Researcher: The target is pantoate--beta-alanine ligase from Hyphomonas sp., possibly just one domain of it.

Target sequence: RRAAGAMFAALHRASVRLSQGALPSDVRPEAEAHLLRSGFRSVDYVALVDQDTLAALPDDAPIPPGTARLLGAAWLGRTRLIDNLSVTR

Starting nanobody, numbered sequentially along the chain: QVQLVESGGGLVQPGGSLRLSCAASGFTSDDDAEGWFRQDPGKEREFVAALVLIIDLTAYADSVKGRFTISRDNAKNTLYLQMNNPKPEDTAVYYCARRPHFFGSYTSSDYTYWGQGTQVTVSS

Modelled complex:
Amino acid sequence: RRAAGAMFAALHRASVRLSQGALPSDVRPEAEAHLLRSGFRSVDYVALVDQDTLAALPDDAPIPPGTARLLGAAWLGRTRLIDNLSVTR
Amino acid sequence: QVQLVESGGGLVQPGGSLRLSCAASGFTSDDDAEGWFRQDPGKEREFVAALVLIIDLTAYADSVKGRFTISRDNAKNTLYLQMNNPKPEDTAVYYCARRPHFFGSYTSSDYTYWGQGTQVTVSS
């Protein structure tokens, strides 16, 4: 359960940075590093998509106005955890 | 081995309705996206709608918003396209498609697996 909390904490911190205009190319590696430091064995992805079109958002620009969806998948031992949250700008 | 099989195509009158089905088998990942594309002869496949399996997020082409609804029965591994109020310009071969990891573009090149297609004809 603390591991599930670590996934959410990493994604939430990333979401705050993204909502403030940080670039996905900066934020995704930070979130991955956060997950690894929290005890996850490996990270499958930290992904950012437009919630309405499901298109991947560009890495080198702030997220556009509207709602994005941030998702993460990572391995805690033999368990693959997946979580997601909305990011509004 | 993985498979997508479409059904439900046919002739429909404008203002009517038609439901397409796509049965999926053999897939093991749940963070994929499934979708519908359509194609006129000699043209590229056009995106119609997509659904993210794990969180039930959907996307639609502007030309079908408000008329078509994508849905999935996860117990049956079956994707649906409910086509309400179809128009003659909706006439096409409709393809079911599935891609690994929903976080990409919605162009046909991002989808790895395809069904054989089902013809929808909207008469006037």

Modeller: All structures and binding changes here are computed predictions, not measurements.

Researcher: What does Tyr106Arg, in the binder's CDR3, do to the strength of the complex?

Modeller: It is predicted to strengthen it. The starting nanobody has no reliable placement, whereas Arg106 rests against Thr53 in a target loop. A long, flexible side chain may fit there better than a ring. This becomes the working design.

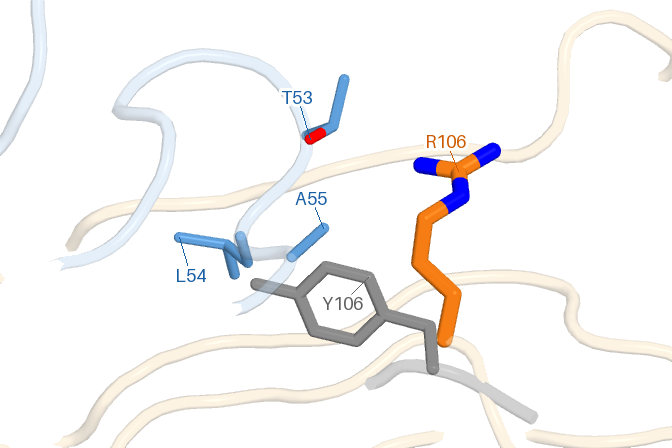
Tyr106Arg near target Thr53, Leu54 and Ala55, with the old side chain gray, the new one orange and target residues blue. Dashes in these pictures mark polar contacts in a single prediction; the text follows the consensus of the predictions, so the two can differ.

Researcher: Would His101Trp + Arg106Asn, both in CDR3, bind any differently?

Modeller: No, predicted binding is essentially unchanged. His101 only grazes target Tyr45 and Arg80, while Trp101 lies against Tyr45. Asn106 replaces packing on target Thr53 with a hydrogen bond to its backbone, and binder Asp31 leaves target Ile82. Gains and losses may cancel, and the working design stays.

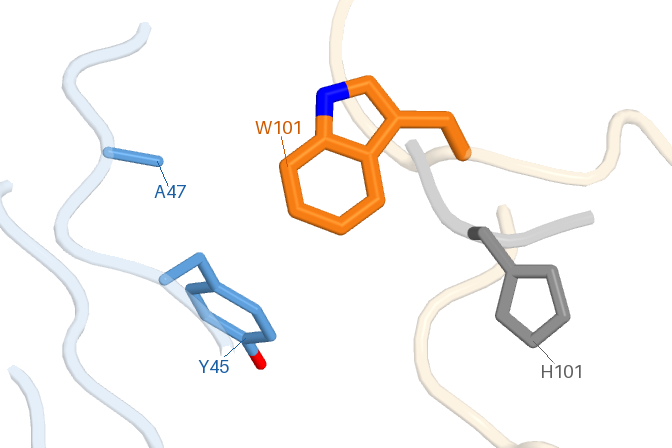
His101Trp near target Tyr45 and Ala47, with the old binder overlaid on the new pose.

Researcher: Is Gly104Val, in the same loop, a downgrade?

Modeller: Yes, a predicted downgrade, so Gly104 stays. The glycine skims target Leu54, and with valine the binder has no dependable pose. A branched side chain may crowd this spot or restrict the backbone.

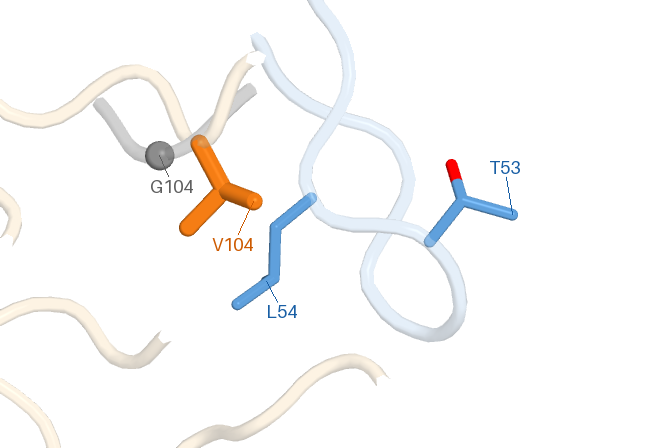
Gly104Val beside target Thr53 and Leu54.

Researcher: How does Ser105Leu, next door, affect the complex?

Modeller: It is expected to weaken it. Ser105 also brushes target Leu54, but leucine leaves the docking uncertain, perhaps because the loop cannot accommodate its bulk. Serine remains.

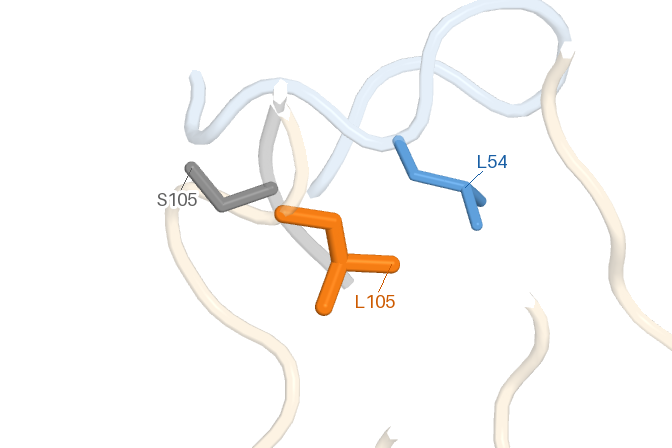
Ser105Leu beside target Leu54.

Researcher: Would Val52Leu + Phe102Trp, in CDR2 and CDR3, change binding?

Modeller: Yes, the model has it binding more strongly. Leu52 packs against target Leu54 as valine does. Phe102 rests on target Ala47, but Trp102 spans Tyr45, Ala47, Val49 and Ala56. Binder Phe103 also reaches Ala56, while binder Asp31 loses target Ile82. The larger ring plausibly covers this hydrophobic patch better, though neither mutation is tested alone. Both join the working design.

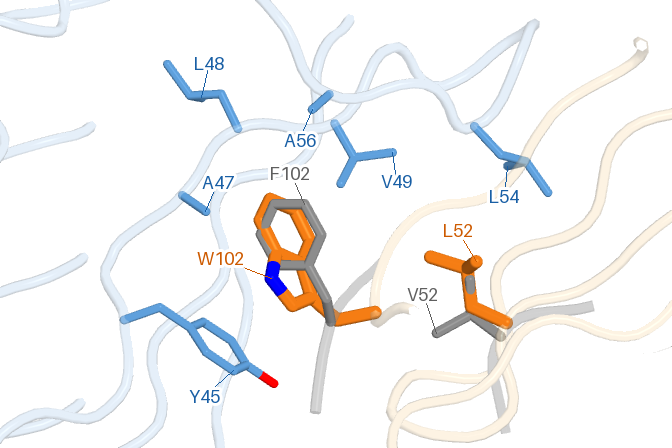
Phe102Trp and Val52Leu with target Tyr45, Ala47, Leu48, Val49, Leu54 and Ala56.

Researcher: Should Leu51Gly, in CDR2, count as a step down?

Modeller: Yes, by prediction. Either residue makes only marginal contact with target Leu54, yet binder Trp102 gives up target Ala47, Val49 and Ala56 for Leu71, and binder Asp31 regains target Ile82. Leu51 may support the binding loops from within, and it stays.

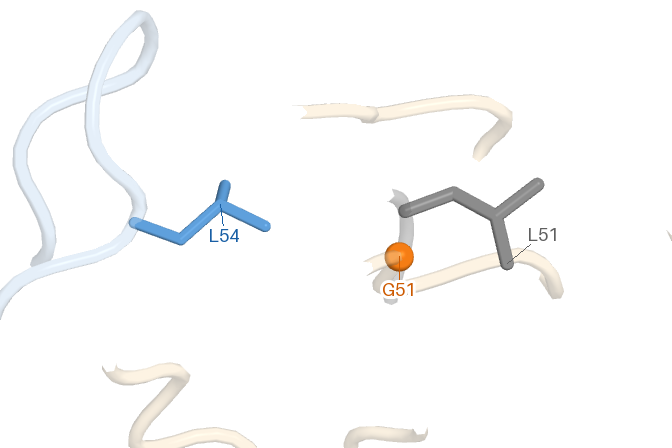
Leu51Gly near target Leu54.

Researcher: What do Leu57Phe + Arg106Trp, in CDR2 and CDR3, do to binding strength?

Modeller: They sharply reduce it in the prediction. Leu57 nestles against target Gln51, Leu54 and Arg69, while Arg106 packs against target Thr53 and hydrogen-bonds to the backbone of target Asp52. With both rings, no convincing pose emerges. Either could be responsible, and neither is kept.

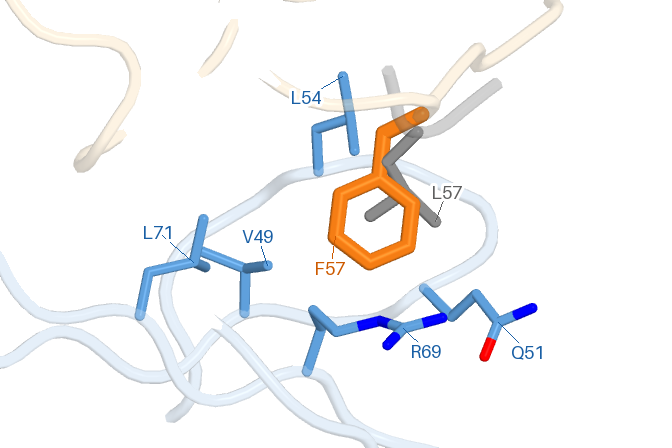
Leu57Phe among target Val49, Gln51, Leu54, Arg69 and Leu71.

Researcher: Would Leu57Phe alone bind differently from the working design?

Modeller: Yes, far more weakly, as modelled. The pose is again unreliable, so this mutation suffices for a large loss. The space among target Gln51, Leu54 and Arg69 seems to suit leucine's shape better than a rigid ring. Leu57 stays.

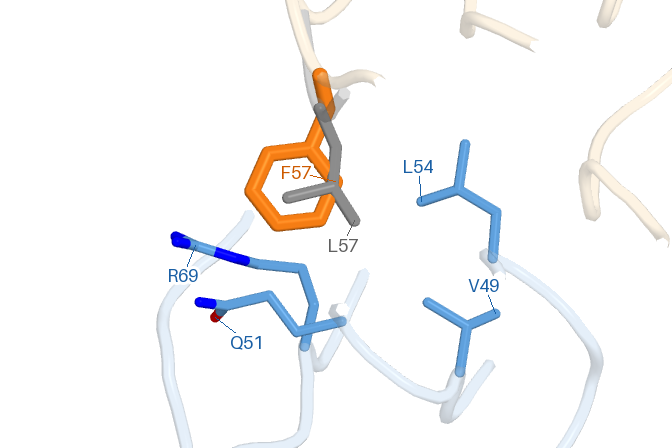
Leu57Phe with target Val49, Gln51, Leu54 and Arg69.

Researcher: Is Asp30Leu + Thr58Ser, in CDR1 and CDR2, a downgrade?

Modeller: No, a predicted upgrade, and both carry forward. Binder position 30 has no stable target contact with either residue, and Ser58 grazes target Gln51 and Leu54 just as threonine does. The contacts do not explain the gain or show which mutation supplies it.

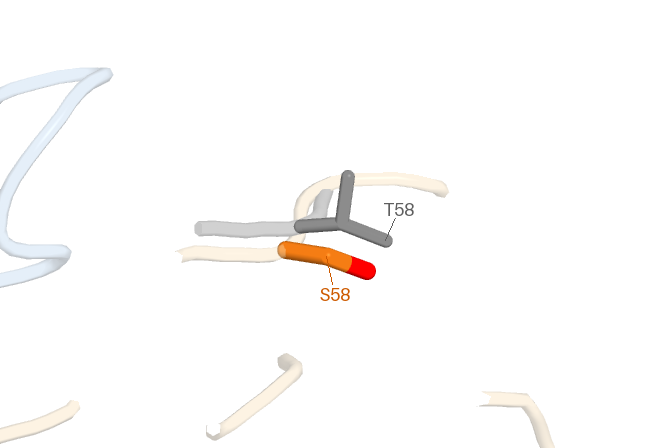
Thr58Ser, with no target residue close enough to draw.

Researcher: What is the effect of Ile55Gly, in CDR2?

Modeller: A weaker predicted complex. Ile55 lies against Leu71 and Asn84 on the target's strands, whereas glycine only skims Arg69 and Asn84. Binder Arg106 also loses its hydrogen bond to target Asp52. Binder Asp31 gains packing on target Ile82, and binder His101 a hydrogen bond to target Arg80, but these apparently cannot compensate. Ile55 is retained.

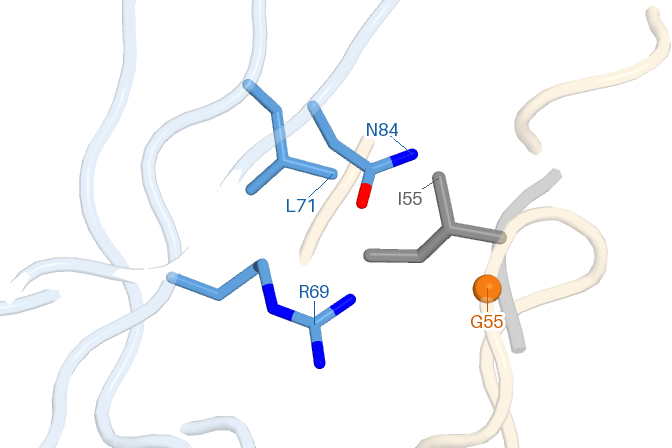
Ile55Gly near target Arg69, Leu71 and Asn84.

Researcher: Would Leu57Ile + Ser58Thr, also in CDR2, alter binding?

Modeller: Yes, it is computed to be weaker, so neither is adopted. Ile57 meets the same target residues as leucine: Gln51, Leu54 and Arg69. Thr58 adds only a glancing contact with target Asp52. Branching near the backbone may fit less well, but the contacts give no clear cause.

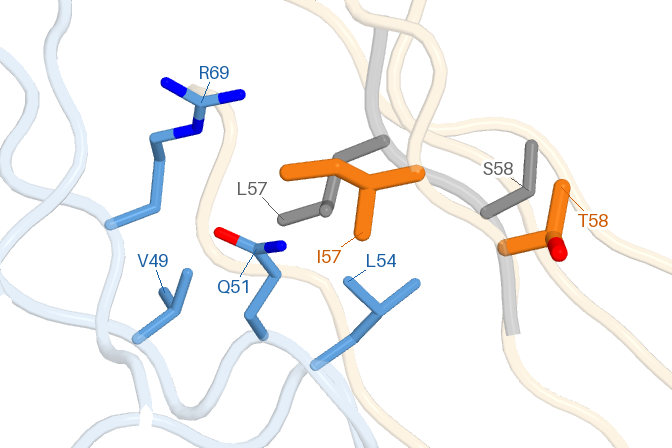
Leu57Ile and Ser58Thr near target Val49, Gln51, Leu54 and Arg69.

Researcher: Is Ser105Pro, in CDR3, a step backward?

Modeller: Yes, in the prediction. Serine's light touch on target Thr53 disappears. Binder Trp102 trades target Ala47 and Val49 for Leu71, Ile82 and a hydrogen bond to Tyr45, and binder Phe103 leaves target Ala56. Like leucine, proline may disturb a loop shape that the small, polar serine allows. Ser105 stays.

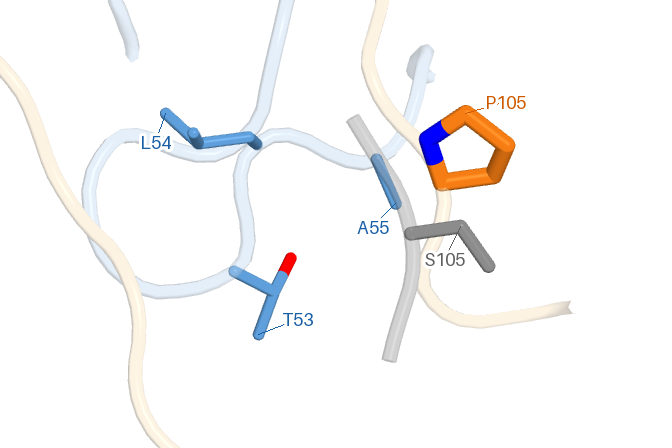
Ser105Pro near target Thr53, Leu54 and Ala55.

Researcher: What do Asp31Pro + Leu52Phe, in CDR1 and CDR2, do to the complex?

Modeller: They are predicted to weaken it greatly. Asp31 forms a salt bridge with target Arg80, and both packs against and hydrogen-bonds to target Tyr45. Proline does none of this. Phe52 still meets target Leu54, but the pose shifts, with binder Asp32 taking over Asp31's contacts. Binder Leu57 loses target Gln51 and Arg69, and binder Trp102 loses target Ala47. Recovering the polar contacts may come at the cost of packing, though Phe52's bulk could also drive the shift. Both are dropped.

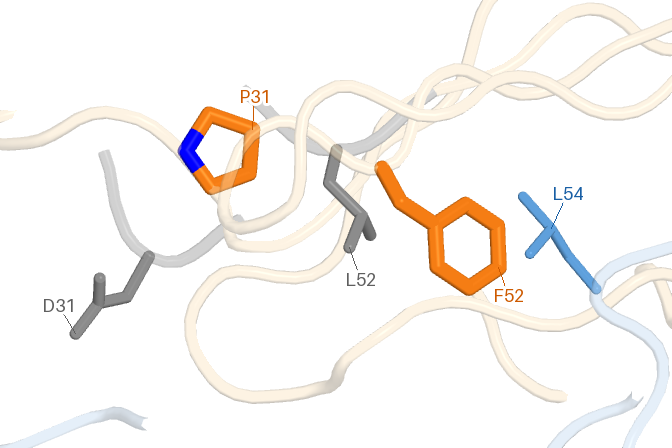
Asp31Pro and Leu52Phe with target Leu54, the old binder overlaid on the new pose.

Researcher: Would Asp56Ser + Arg106Lys, in CDR2 and CDR3, bind any differently?

Modeller: Yes, more weakly by prediction. Ser56 loses aspartate's faint contact with target Arg69. Lys106 keeps the positive charge but holds neither target Asp52 nor Thr53, and binder Leu57 slips off target Gln51. Arginine's reach and hydrogen bonding may matter, but the two mutations share the blame unresolved. The working design stands.

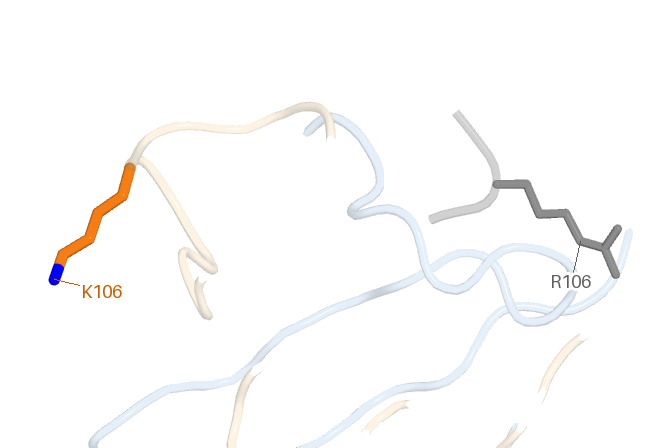
Arg106Lys, with the old binder overlaid on the new pose and no target residue close enough to draw.

Researcher: Is Asp56Val, by itself, a downgrade?

Modeller: Yes, a modelled downgrade, so Asp56 stays. Valine, like serine, has no lasting target contact. Both remove a negative charge near target Arg69, which suggests a useful attraction despite the slight contact.

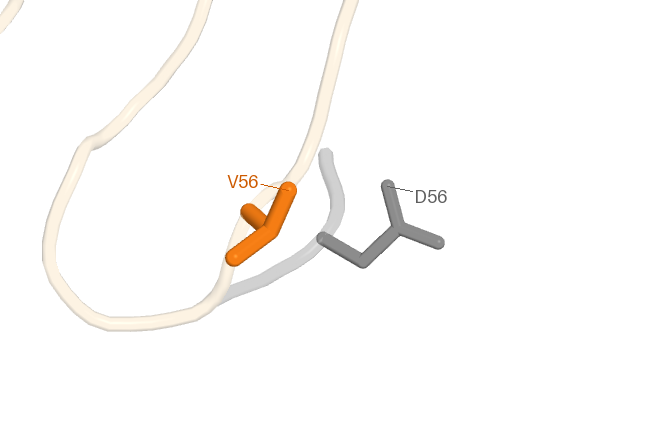
Asp56Val, with no target residue close enough to draw.

Researcher: What does Arg99Lys, in CDR3, do to binding?

Modeller: It strengthens predicted binding and is kept. Neither side chain makes a steady contact with the target, so the contacts offer no explanation.

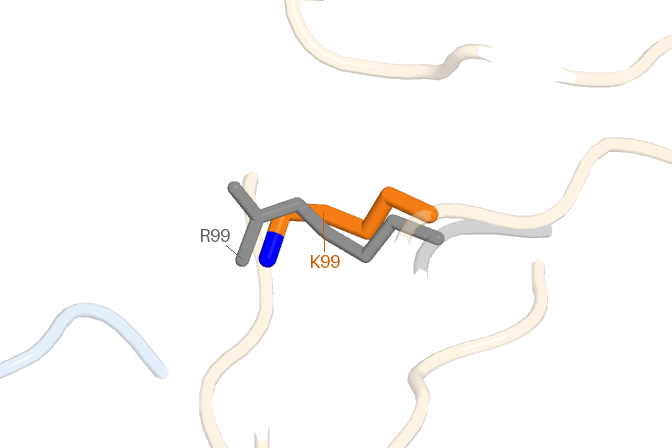
Arg99Lys, with no target residue close enough to draw.

Researcher: Which design is best overall?

Modeller: The one carrying Asp30Leu + Val52Leu + Thr58Ser + Arg99Lys + Phe102Trp + Tyr106Arg. It has a confident pose and is predicted to bind far better than the start.

Final sequence: QVQLVESGGGLVQPGGSLRLSCAASGFTSLDDAEGWFRQDPGKEREFVAALLLIIDLSAYADSVKGRFTISRDNAKNTLYLQMNNPKPEDTAVYYCARKPHWFGSRTSSDYTYWGQGTQVTVSS

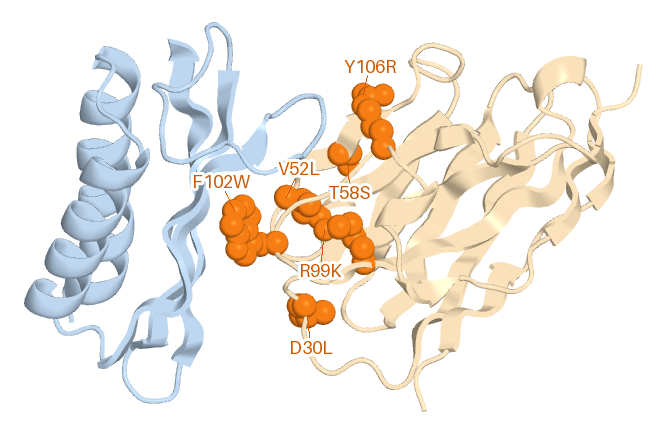
The final complex, with the target pale blue, the binder pale orange and side chains that differ from the start as orange spheres.

Researcher: What does this target want from a binder?

Modeller: The predictions favor well-fitted hydrophobic packing. Binder Trp102 spreads a broad ring over target Tyr45, Ala47, Val49 and Ala56, with binder Phe103 also on Ala56. CDR2 supplies aliphatic side chains: Leu52, Leu57 and Ala59 meet target Leu54, Ile54 meets target Ile82, and Ile55 meets target Leu71 and Asn84.

They also favor a few polar anchors. Binder Asp31 engages target Tyr45 and Arg80, and binder Asp56 keeps an acid near target Arg69. Binder Arg106 hydrogen-bonds to the backbone of target Asp52, and binder Gly104 makes a backbone-to-backbone hydrogen bond with target Leu54.

On the binder, they argue against a ring at 57, valine at 104, leucine or proline at 105, glycine at 51 or 55, and removing the charge at 56. Extra contacts elsewhere are not enough in the designs that pull Trp102 off its patch.